# Nanobody variants against Mesorhizobium nucleoside-diphosphate kinase

Target, nucleoside-diphosphate kinase from Mesorhizobium: MNTVPRLTTKDYAILETMLDRCCGRGDPMEPLLRRKLGAALVRFREDIEADVVTLNSRVVFRVDDGAPLTRILVQGEIRALVGMTIPIGVPRGLSMLGHRAGDTVAVAKQDGSAEHLFIEAIAFQPEAAQRRVAHSHVAGRTGAPFLRLVSSSNIPVRPASIPPPAIARNGPDDDPGPSAA

Starting nanobody, numbered sequentially along the chain: QVQLQESGGGLVQAGGSLRLSCAASGGTFNIQAMAWFRQAPGKAREFAAGIFAVDGFTDYEDSVKGRFTISRDNAKNTMYLQMNSLKPEDTAVYYCAALALLPGDEDGGGTSLAYWGKGTQVTVSS

Modelled complex:
């Protein structure tokens, strides 16, 4: 609850852009964005801790001790899959961004009361998966065929790897898991 | 672009079964999750069942739990929905959806986009 959010340089820049777009409009997200950006410690993507909620992470969380929910944090709302995603442009999504498994964050509801989101686990973090791919090329293991990160400009988005810590599952080998075409 | 093609819809008696398929093709991005949504006449499109990449975790809307089973075949990039004990209330157009992570710039991260199939009609007669 009193933890300091940690944002990747990319996520920080995205939130700055969102803040710029809502300034001067009375947008209720404006004070939340200002608070998040003002409090955050900025990390390079290579250095972000694997248990931090980042954009495109899949997060398991509970609302007020309710049943666990699992959602992928996404940027935009219009094309999001309701029930599987949560936009960072809404209070729940923004509030969890940058916090860690084990943290609880308070979120103001429309009626003025608060709900509490307990971040139970990070089921997938792209940055950690990217490090496993990079480690796999050193160690010679390969990743899951259904979910593979595809490089646009760097090695970590190339297809291949799954470990329990960021260093375990690795580049090319015969141990596939989920991936997409 | 991811392209999604549903098949397997049709007319079935209450208590019957159908199996829907959704084949995914195209693109250079990774699919993070796939899901079935349904839209009954005069109602909003709503989540029915989903399956996440990586760990294969599945989730179901309460009204279909125990009757519907979502699964996937990674080698074929195909998702399935086995629908048992069908009820007239299950009558809807069923849409396949996929959430894909597109490659980002040099910093990585990418952008997640949702893709939709055209839908397949399921009609359950009483």
């Amino acid at each position: 609850m009193n933890t300091v959010p940690r944002l990747t340089t990319k996520d920080y820049a995205i939130l700055e852009t969102m803040l710029d777009r809502c300034c001067g409009r009375g947008d209720p997200m404006e004070p939340l964005l200002r608070r998040k950006l003002g409090a955050a410690l900025v990390r390079f993507r290579e250095d972000i801790e694997a248990d931090v909620v980042t954009l495109n992470s899949r997060v398991v969380f509970r609302v007020d001790d309710g049943a666990p929910l699992t959602r992928i944090l996404v940027q935009g709302e219009i094309r999001a899959l309701v029930g599987m995603t949560i936009p960072i442009g809404v209070p729940r999504g923004l509030s969890m961004l940058g916090h860690r498994a084990g943290d609880t964050v308070a979120v103001a509801k429309q009626d003025g009361s608060a709900e509490h989101l307990f971040i139970e686990a990070i089921a997938f973090q792209p940055e950690a998966a990217q490090r496993r791919v990079a480690h796999s090329h050193v160690a010679g293991r390969t990743g899951a065929p259904f979910l593979r990160l595809v490089s646009s400009s760097n090695i970590p988005v190339r297809p291949a790897s799954i470990p329990p810590p960021a260093i375990a599952r690795n580049g090319p080998d015969d141990d596939p898991g989920p991936s997409a075409a | 672009q991811v392209q999604l093609q549903e098949s397997g819809g049709g007319l079935v008696q209450a208590g019957g079964s159908l199996r829907l398929s959704c084949a995914a093709s195209g693109g250079t991005f990774n699919i993070q999750a796939m899901a079935w949504f349904r839209q009954a006449p005069g109602k909003a499109r709503e989540f029915a069942a989903g399956i996440f990449a990586v760990d294969g975790f599945t989730d179901y809307e309460d009204s279909v739990k125990g009757r519907f089973t979502i699964s996937r075949d990674n080698a074929k990039n195909t998702m399935y929905l086995q629908m048992n004990s069908l009820k007239p209330e299950d009558t809807a157009v069923y849409y396949c959806a996929a959430l894909a992570l597109l490659p980002g710039d040099e910093d990585g991260g990418g952008t997640s986009l949702a893709y939709w199939g055209k839908g397949t009609q399921v009609t359950v007669s009483s």

All structures and effects described here are predictions from a structural model, unverified by measurement.

(1) F52T and F57N replace two aromatic residues in the binder's CDR2: Phe52, which lies against target Arg58, Thr70, Ile72 and Met84, and Phe57, which rests on Thr70. Together they sharply lower predicted affinity. The variant cannot be placed reliably on the target, probably because small polar side chains cannot cover the surface the rings did. The starting design remains the parent, the best design so far.

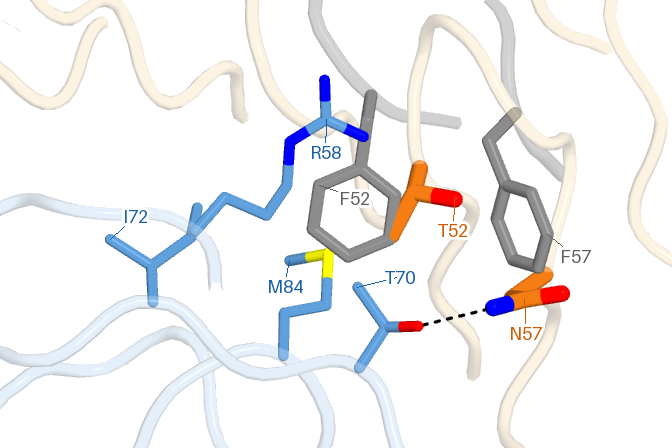
F52T and F57N beside target Arg58, Thr70, Ile72 and Met84, with old side chains gray, new ones orange and target residues blue. Throughout, dashed lines are the polar contacts of just the one model drawn; the text counts only contacts that most of the models share.

(2) Q32I replaces CDR1 Gln32, which grazes target Asn56, Ile72 and Leu147, while F52I removes the ring from the Arg58 patch. The predicted result is a large loss relative to the parent. Binder Ile32 meets target Ile72, and Ile52 keeps Arg58, Ile72 and Met84 but misses Thr70 as the binder shifts. Hydrophobicity alone may not make up for a flat ring.

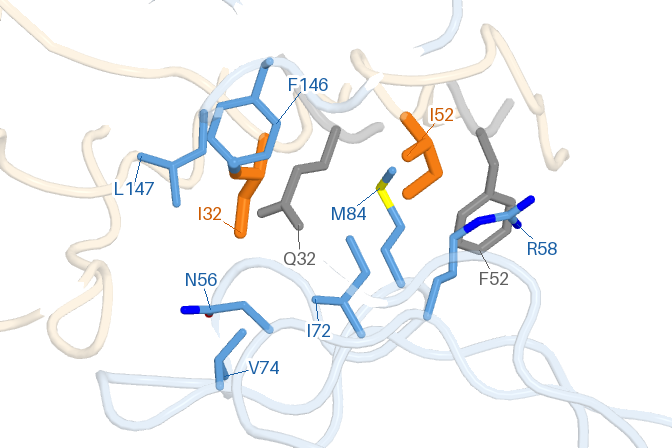
F52I and Q32I near target Asn56, Arg58, Ile72 and Met84.

(3) Q32S shortens the same glutamine, and D107Q neutralizes a CDR3 aspartate in marginal contact with target Arg45. This variant is predicted to bind less avidly than the parent. Ser32 only brushes target Ile72, Gln107 finds no lasting partner, and binder Phe57 leaves target Thr70. Losing a negative charge near an arginine may contribute.

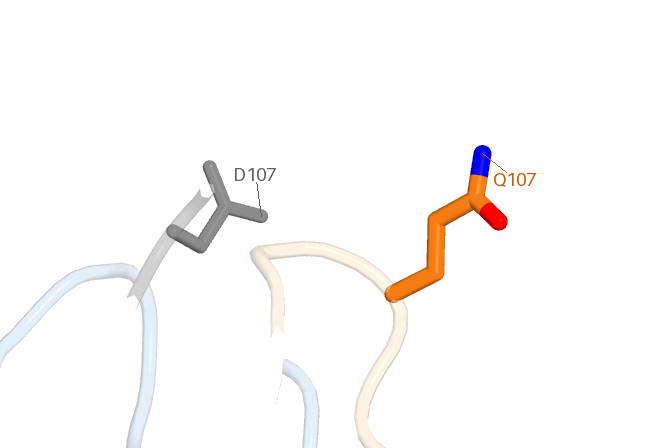
D107Q, with the parent overlaid on the variant's pose.

(4) N30R changes a CDR1 residue resting on target Leu147, and G109T changes a CDR3 glycine that skims target Arg45 and Asn56. The binder with both is predicted to roughly match the parent, which is kept. Arg30 gives up Leu147, while Thr109 reaches target Glu127 and binder Leu101 gains target Phe124. These changes may offset each other.

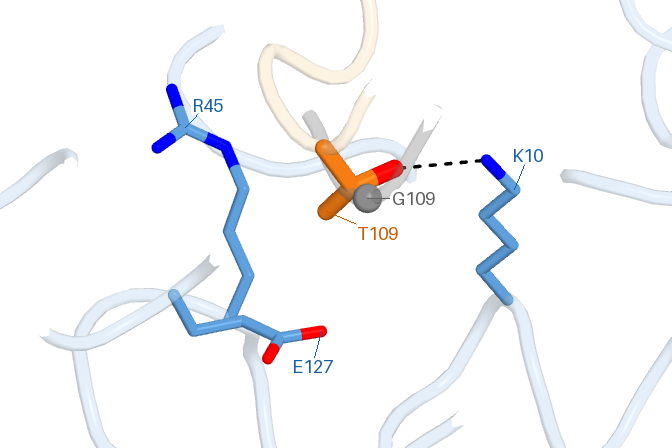
G109T near target Lys10, Arg45 and Glu127, with the parent overlaid.

(5) Q32R alone replaces the glutamine that lightly touches target Asn56, Ile72 and Leu147. The substitution raises predicted affinity, and this variant becomes the parent. The binder repositions, with Arg32 lying against target Phe124. Arginine's length and flat, charged tip suit an aromatic partner, which plausibly explains the gain.

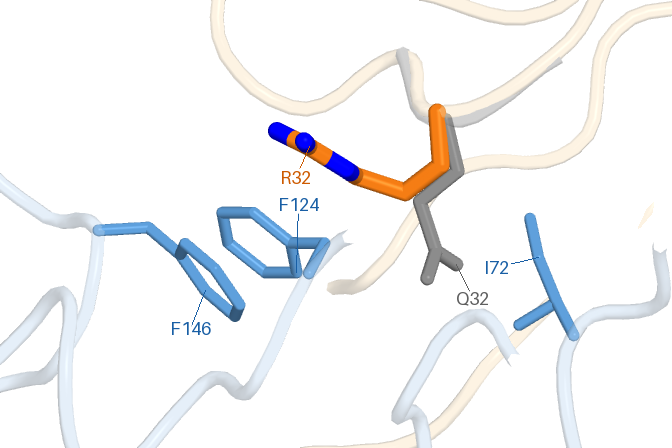
Q32R near target Ile72, Phe124 and Phe146, with the parent overlaid.

(6) F52L puts leucine in place of the binder ring that covers target Arg58, Thr70, Ile72 and Met84. Modelled binding shows a large loss relative to the parent, and no dependable binding arrangement emerges. This substitution isolates position 52. Since leucine is also large and hydrophobic, the patch appears to need the broad aromatic face itself.

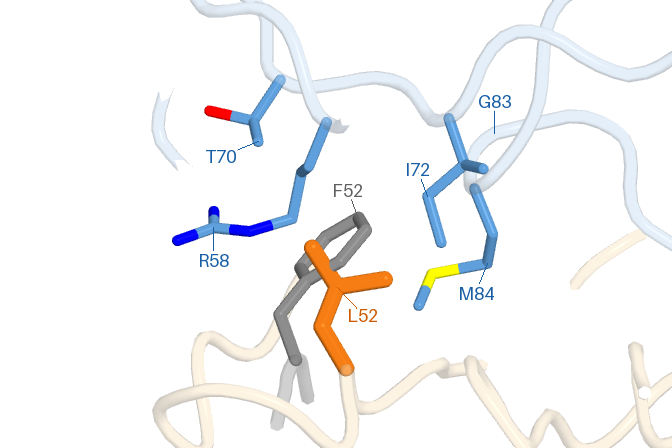
F52L among target Arg58, Thr70, Ile72, Gly83 and Met84.

(7) F29L changes a CDR1 ring that contacts target Leu149, and V54N changes a CDR2 valine with no stable contact in this parent. The variant is expected to bind more avidly, and both substitutions are carried forward. Leu29 has no steady partner, but Asn54 hydrogen-bonds to target Arg58 and the Ala123 backbone while resting on Phe124. The amide makes bonds that valine's side chain cannot, a plausible benefit, although neither substitution is tested alone.

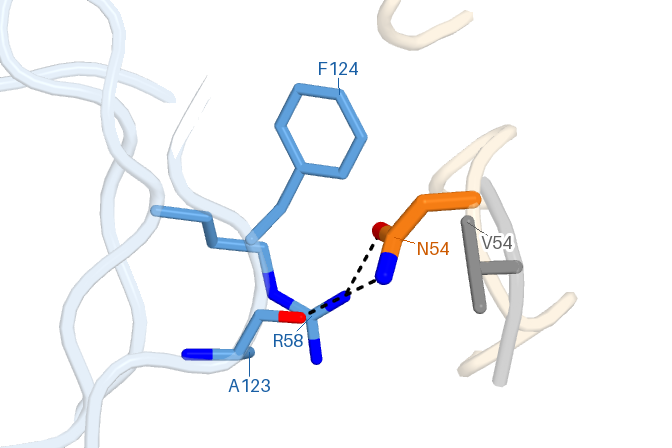
V54N beside target Arg58, Ala123 and Phe124.

(8) S112L and L113D alter neighbors in CDR3. Ser112 hydrogen-bonds to target Asn56 and touches Val74, while Leu113 grazes target Ile78. The binder with this pair is predicted to outbind the parent and replaces it. Leu112 sits against Asn56 and Val74 without the hydrogen bond, and Asp113 just reaches target Ile78 and Arg79. Fuller nonpolar coverage of the valine, an acid near the arginine, or both could be responsible.

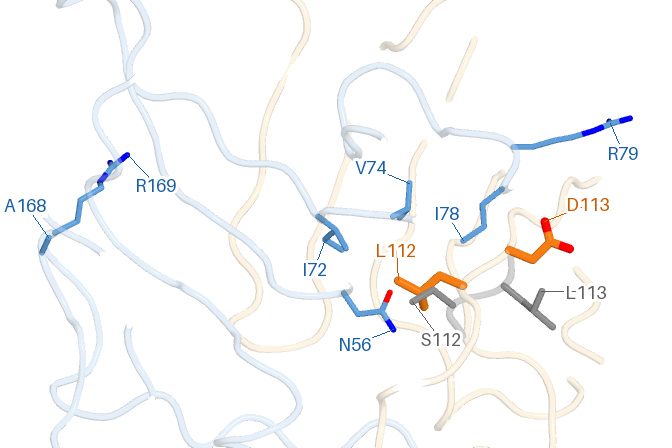
S112L and L113D near target Asn56, Val74, Ile78 and Arg79.

(9) G50M and G108Q enlarge two binder glycines: Gly50 in CDR2 brushes target Met84, and Gly108 in CDR3 makes a backbone hydrogen bond to target Asn56. The pair lowers predicted affinity. Met50 now contacts Met84, but binder Phe47 loses it, and Gln108 trades Asn56 for target Pro126, Ala129 and Gln130. The new contacts seem to displace more useful ones.

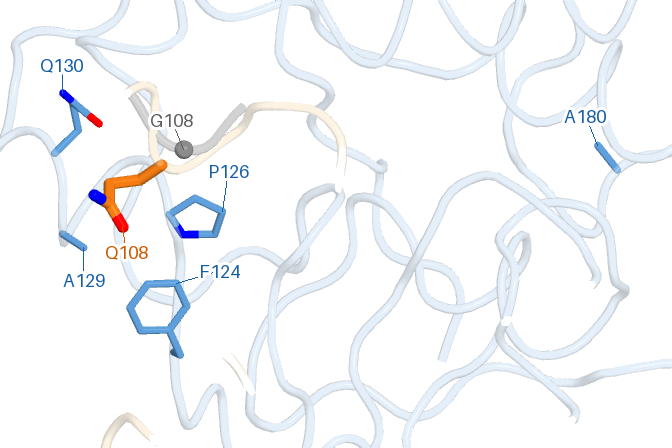
G108Q near target Phe124, Pro126, Ala129 and Gln130.

(10) R32G removes the arginine, which in this parent only skims target Ile72 and Phe124, and G110T replaces a CDR3 glycine whose backbone bonds to target Asn56. The computed result is a large loss relative to the parent. Gly32 makes no lasting contact, and Thr110 moves to target Lys10 and Leu55. Binder Asp107 loses its salt bridge to target Arg45, and Gly109 its bond to Lys10, suggesting that the loop is unseated.

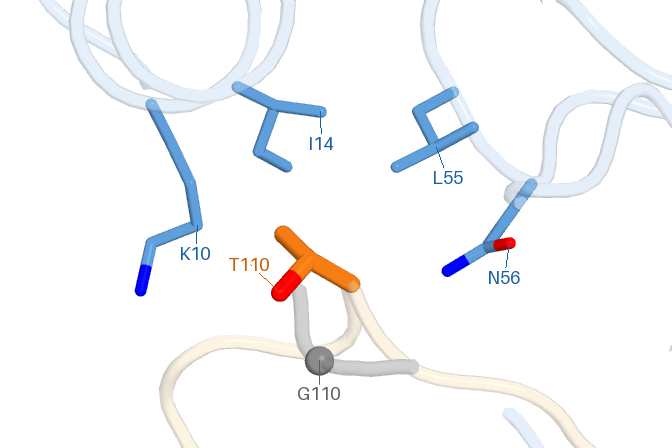
G110T near target Lys10, Leu55 and Asn56, with the parent overlaid.

(11) M34L changes a CDR1 residue at the edge of target Met84, and F52A strips the ring from target Arg58, Thr70, Ile72 and Met84. This variant is predicted to bind far less avidly than the parent. Leu34 stays peripheral, while Ala52 retains only Arg58. Given the F52L result, the missing ring is the probable cause.

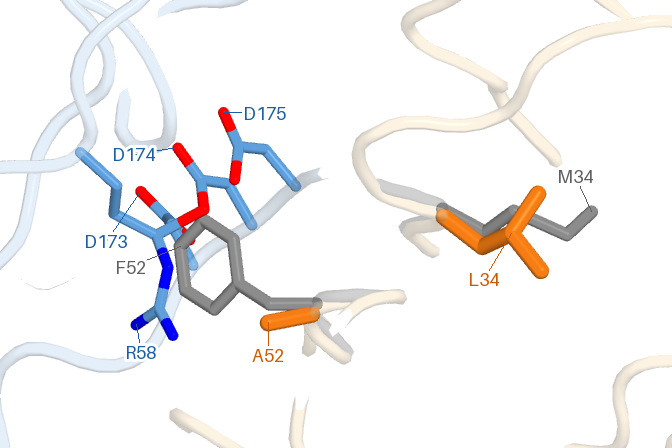
F52A and M34L with target Arg58 and Asp173 to Asp175, with the parent overlaid.

(12) R32V shortens the arginine near target Ile72 and Phe124, and F52S puts a small polar residue where the ring covers the Arg58 patch. This binder is predicted to fall far short of the parent. Val32 has no stable contact. Ser52 hydrogen-bonds to target Arg58, but binder Asn54 loses its bond to target Ala123. A hydrogen bond apparently cannot repay the lost aromatic packing.

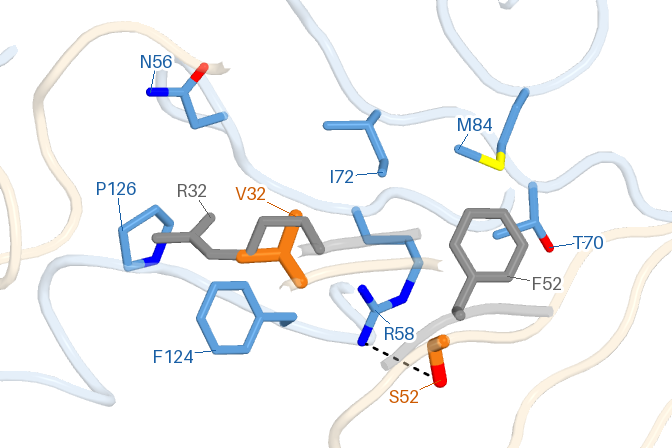
F52S and R32V near target Arg58, Thr70, Ile72, Met84 and Phe124.

(13) A35K replaces a CDR1 alanine seated on target Met84, and G110Y replaces a glycine bonded to target Asn56. Together they greatly lower predicted affinity. Lys35 hydrogen-bonds to the backbone of target Leu81, Val82 and Gly83, and Tyr110 turns to target Lys10 and Gln130. Meanwhile binder Phe37, Asn54 and Leu99 lose target Leu81, Phe124 and Ile72, respectively. The added bulk, or a charge in nonpolar surroundings, may disturb the central packing.

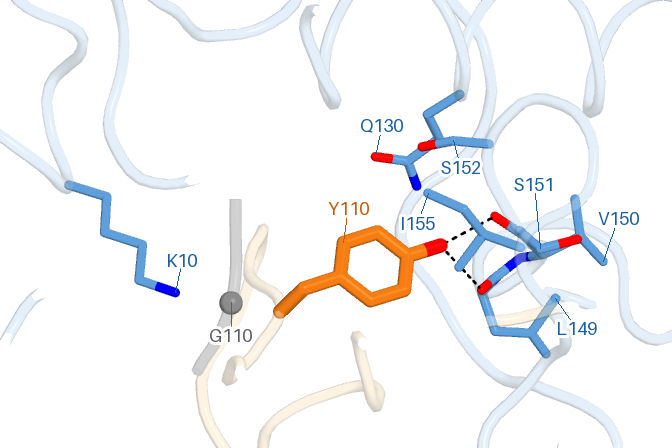
G110Y near target Lys10, Gln130 and Leu149 to Ser152, with the parent overlaid.

(14) G109I adds a branched side chain to a glycine whose backbone bonds to target Lys10. The predicted result is near parity with the parent, which is kept. Ile109 preserves that bond and touches target Arg45, Pro126, Glu127 and Gln130. However, binder Asp107 loses target Gln130 and Leu112 loses target Val74, perhaps cancelling the benefit.

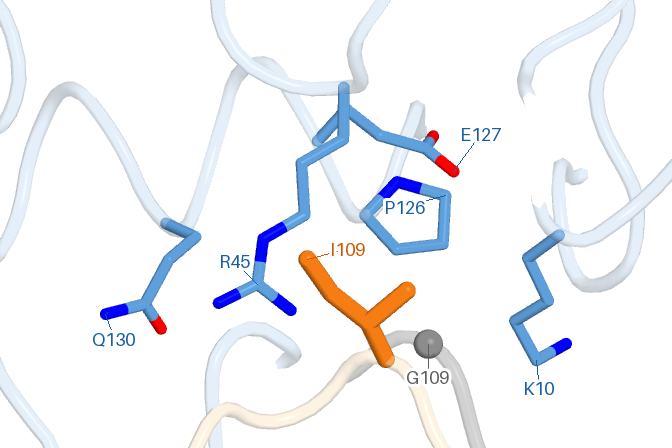
G109I among target Lys10, Arg45, Pro126, Glu127 and Gln130, with the parent overlaid.

(15) R32V and A35M replace the arginine bordering target Ile72 and Phe124 and the alanine on target Met84. The variant is predicted to bind less avidly than the parent. Val32 meets Ile72 and Met35 spans target Leu81 and Met84, but binder Leu99 and Leu112 come away from target Thr85 and Val74. As with lysine, a long side chain at 35 may crowd the interface, though position 32 could also matter.

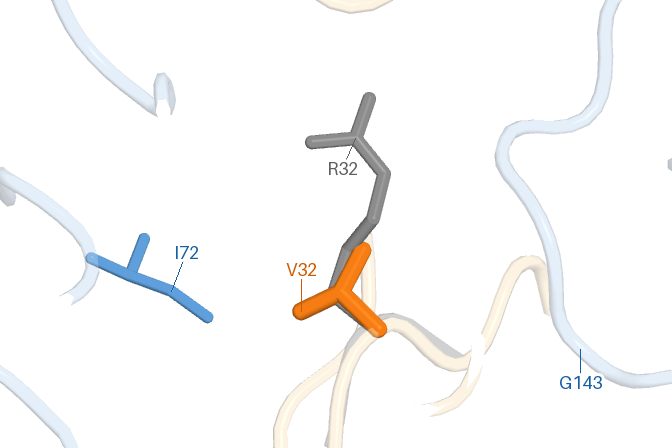
R32V near target Ile72 and Gly143, with the parent overlaid.

(16) G110D places an acid on a binder position that bonds through its backbone to target Asn56. In the model this binder roughly matches the parent, and the substitution is not kept. Asp110 retains that bond, touches target Lys10 and forms a salt bridge with Arg45. Binder Asp107 loses its own bridge to that arginine, so one charge pair seems simply to replace another.

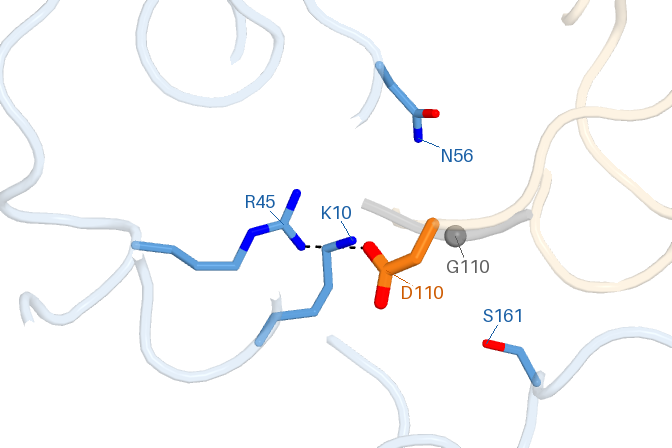
G110D beside target Lys10, Arg45 and Asn56, with the parent overlaid.

(17) I51T changes a CDR2 residue that grazes target Met84, and G109L changes the glycine bonded to target Lys10. They leave predicted affinity about unchanged, and the parent stays. Thr51 remains marginal. Leu109 keeps the bond and adds target Arg45, Pro126 and Glu127, while the same contacts are lost as with G109I, suggesting a similar trade.

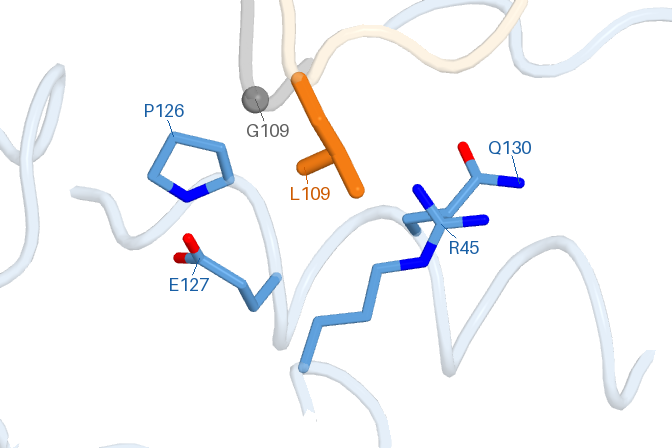
G109L near target Arg45, Pro126, Glu127 and Gln130, with the parent overlaid.

(18) R32L replaces the arginine at the edge of target Ile72 and Phe124, and D107T replaces the aspartate that pairs with target Arg45 and touches Gln130. Computed binding shows a loss relative to the parent. Leu32 makes only glancing contacts, Thr107 holds Arg45 by a hydrogen bond, and binder Leu112 loses target Val74. Giving up the salt bridge is a reasonable explanation, but its effect cannot be separated from that of R32L.

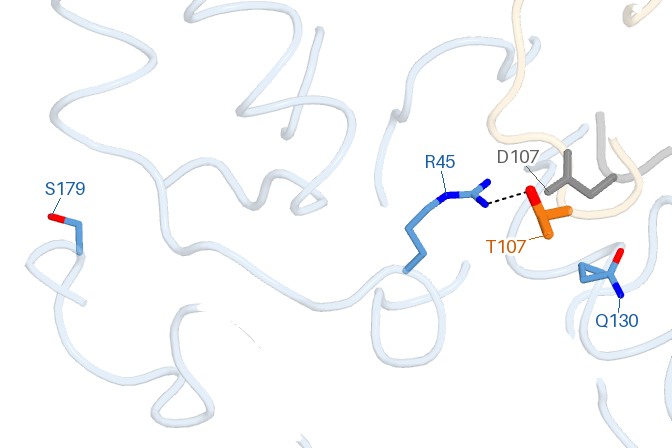
D107T near target Arg45 and Gln130.

The best design is variant 8, which carries F29L, Q32R, V54N, S112L and L113D. It is predicted to bind far better than the starting nanobody, with a confidently modelled interface.

Final sequence: QVQLQESGGGLVQAGGSLRLSCAASGGTLNIRAMAWFRQAPGKAREFAAGIFANDGFTDYEDSVKGRFTISRDNAKNTMYLQMNSLKPEDTAVYYCAALALLPGDEDGGGTLDAYWGKGTQVTVSS

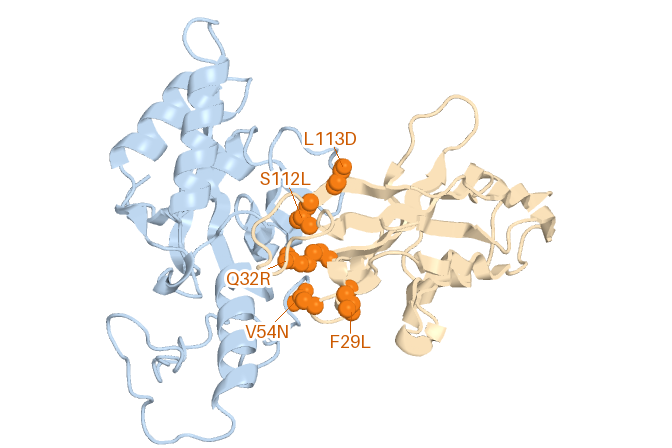
The final complex, with the target pale blue, the binder pale orange and side chains that differ from the start as orange spheres.

The predictions favor, above all, keeping binder Phe52 over target Arg58, Thr70, Ile72 and Met84. Every variant replacing it fares far worse, although no other aromatic is tried. Around it, the favored design has Phe57 on target Thr70 and two polar partners for target Arg58, the Asn54 amide and the Asp55 acid. Arginine is preferred to glutamine at binder position 32, though its light final contacts do not fully explain why.

The target's nonpolar residues are best met by nonpolar side chains: binder Phe37, Ala97, Ala114 and Trp116 surround Leu81, Ala35 and Phe47 cover Met84, Leu99 meets Ile72, and Leu112 meets Val74. In CDR3, the predictions favor an acid facing target Arg45 and backbone bonds from binder positions 108 to 110 to target Asn56 and Lys10. Larger residues at 109 and aspartate at 110 are tolerated without gain. Bulk at binder positions 35, 50 and 108, and threonine or tyrosine at 110, look best avoided, though that evidence comes only from paired substitutions. In those variants, new contacts come at the expense of established ones, and predicted binding falls.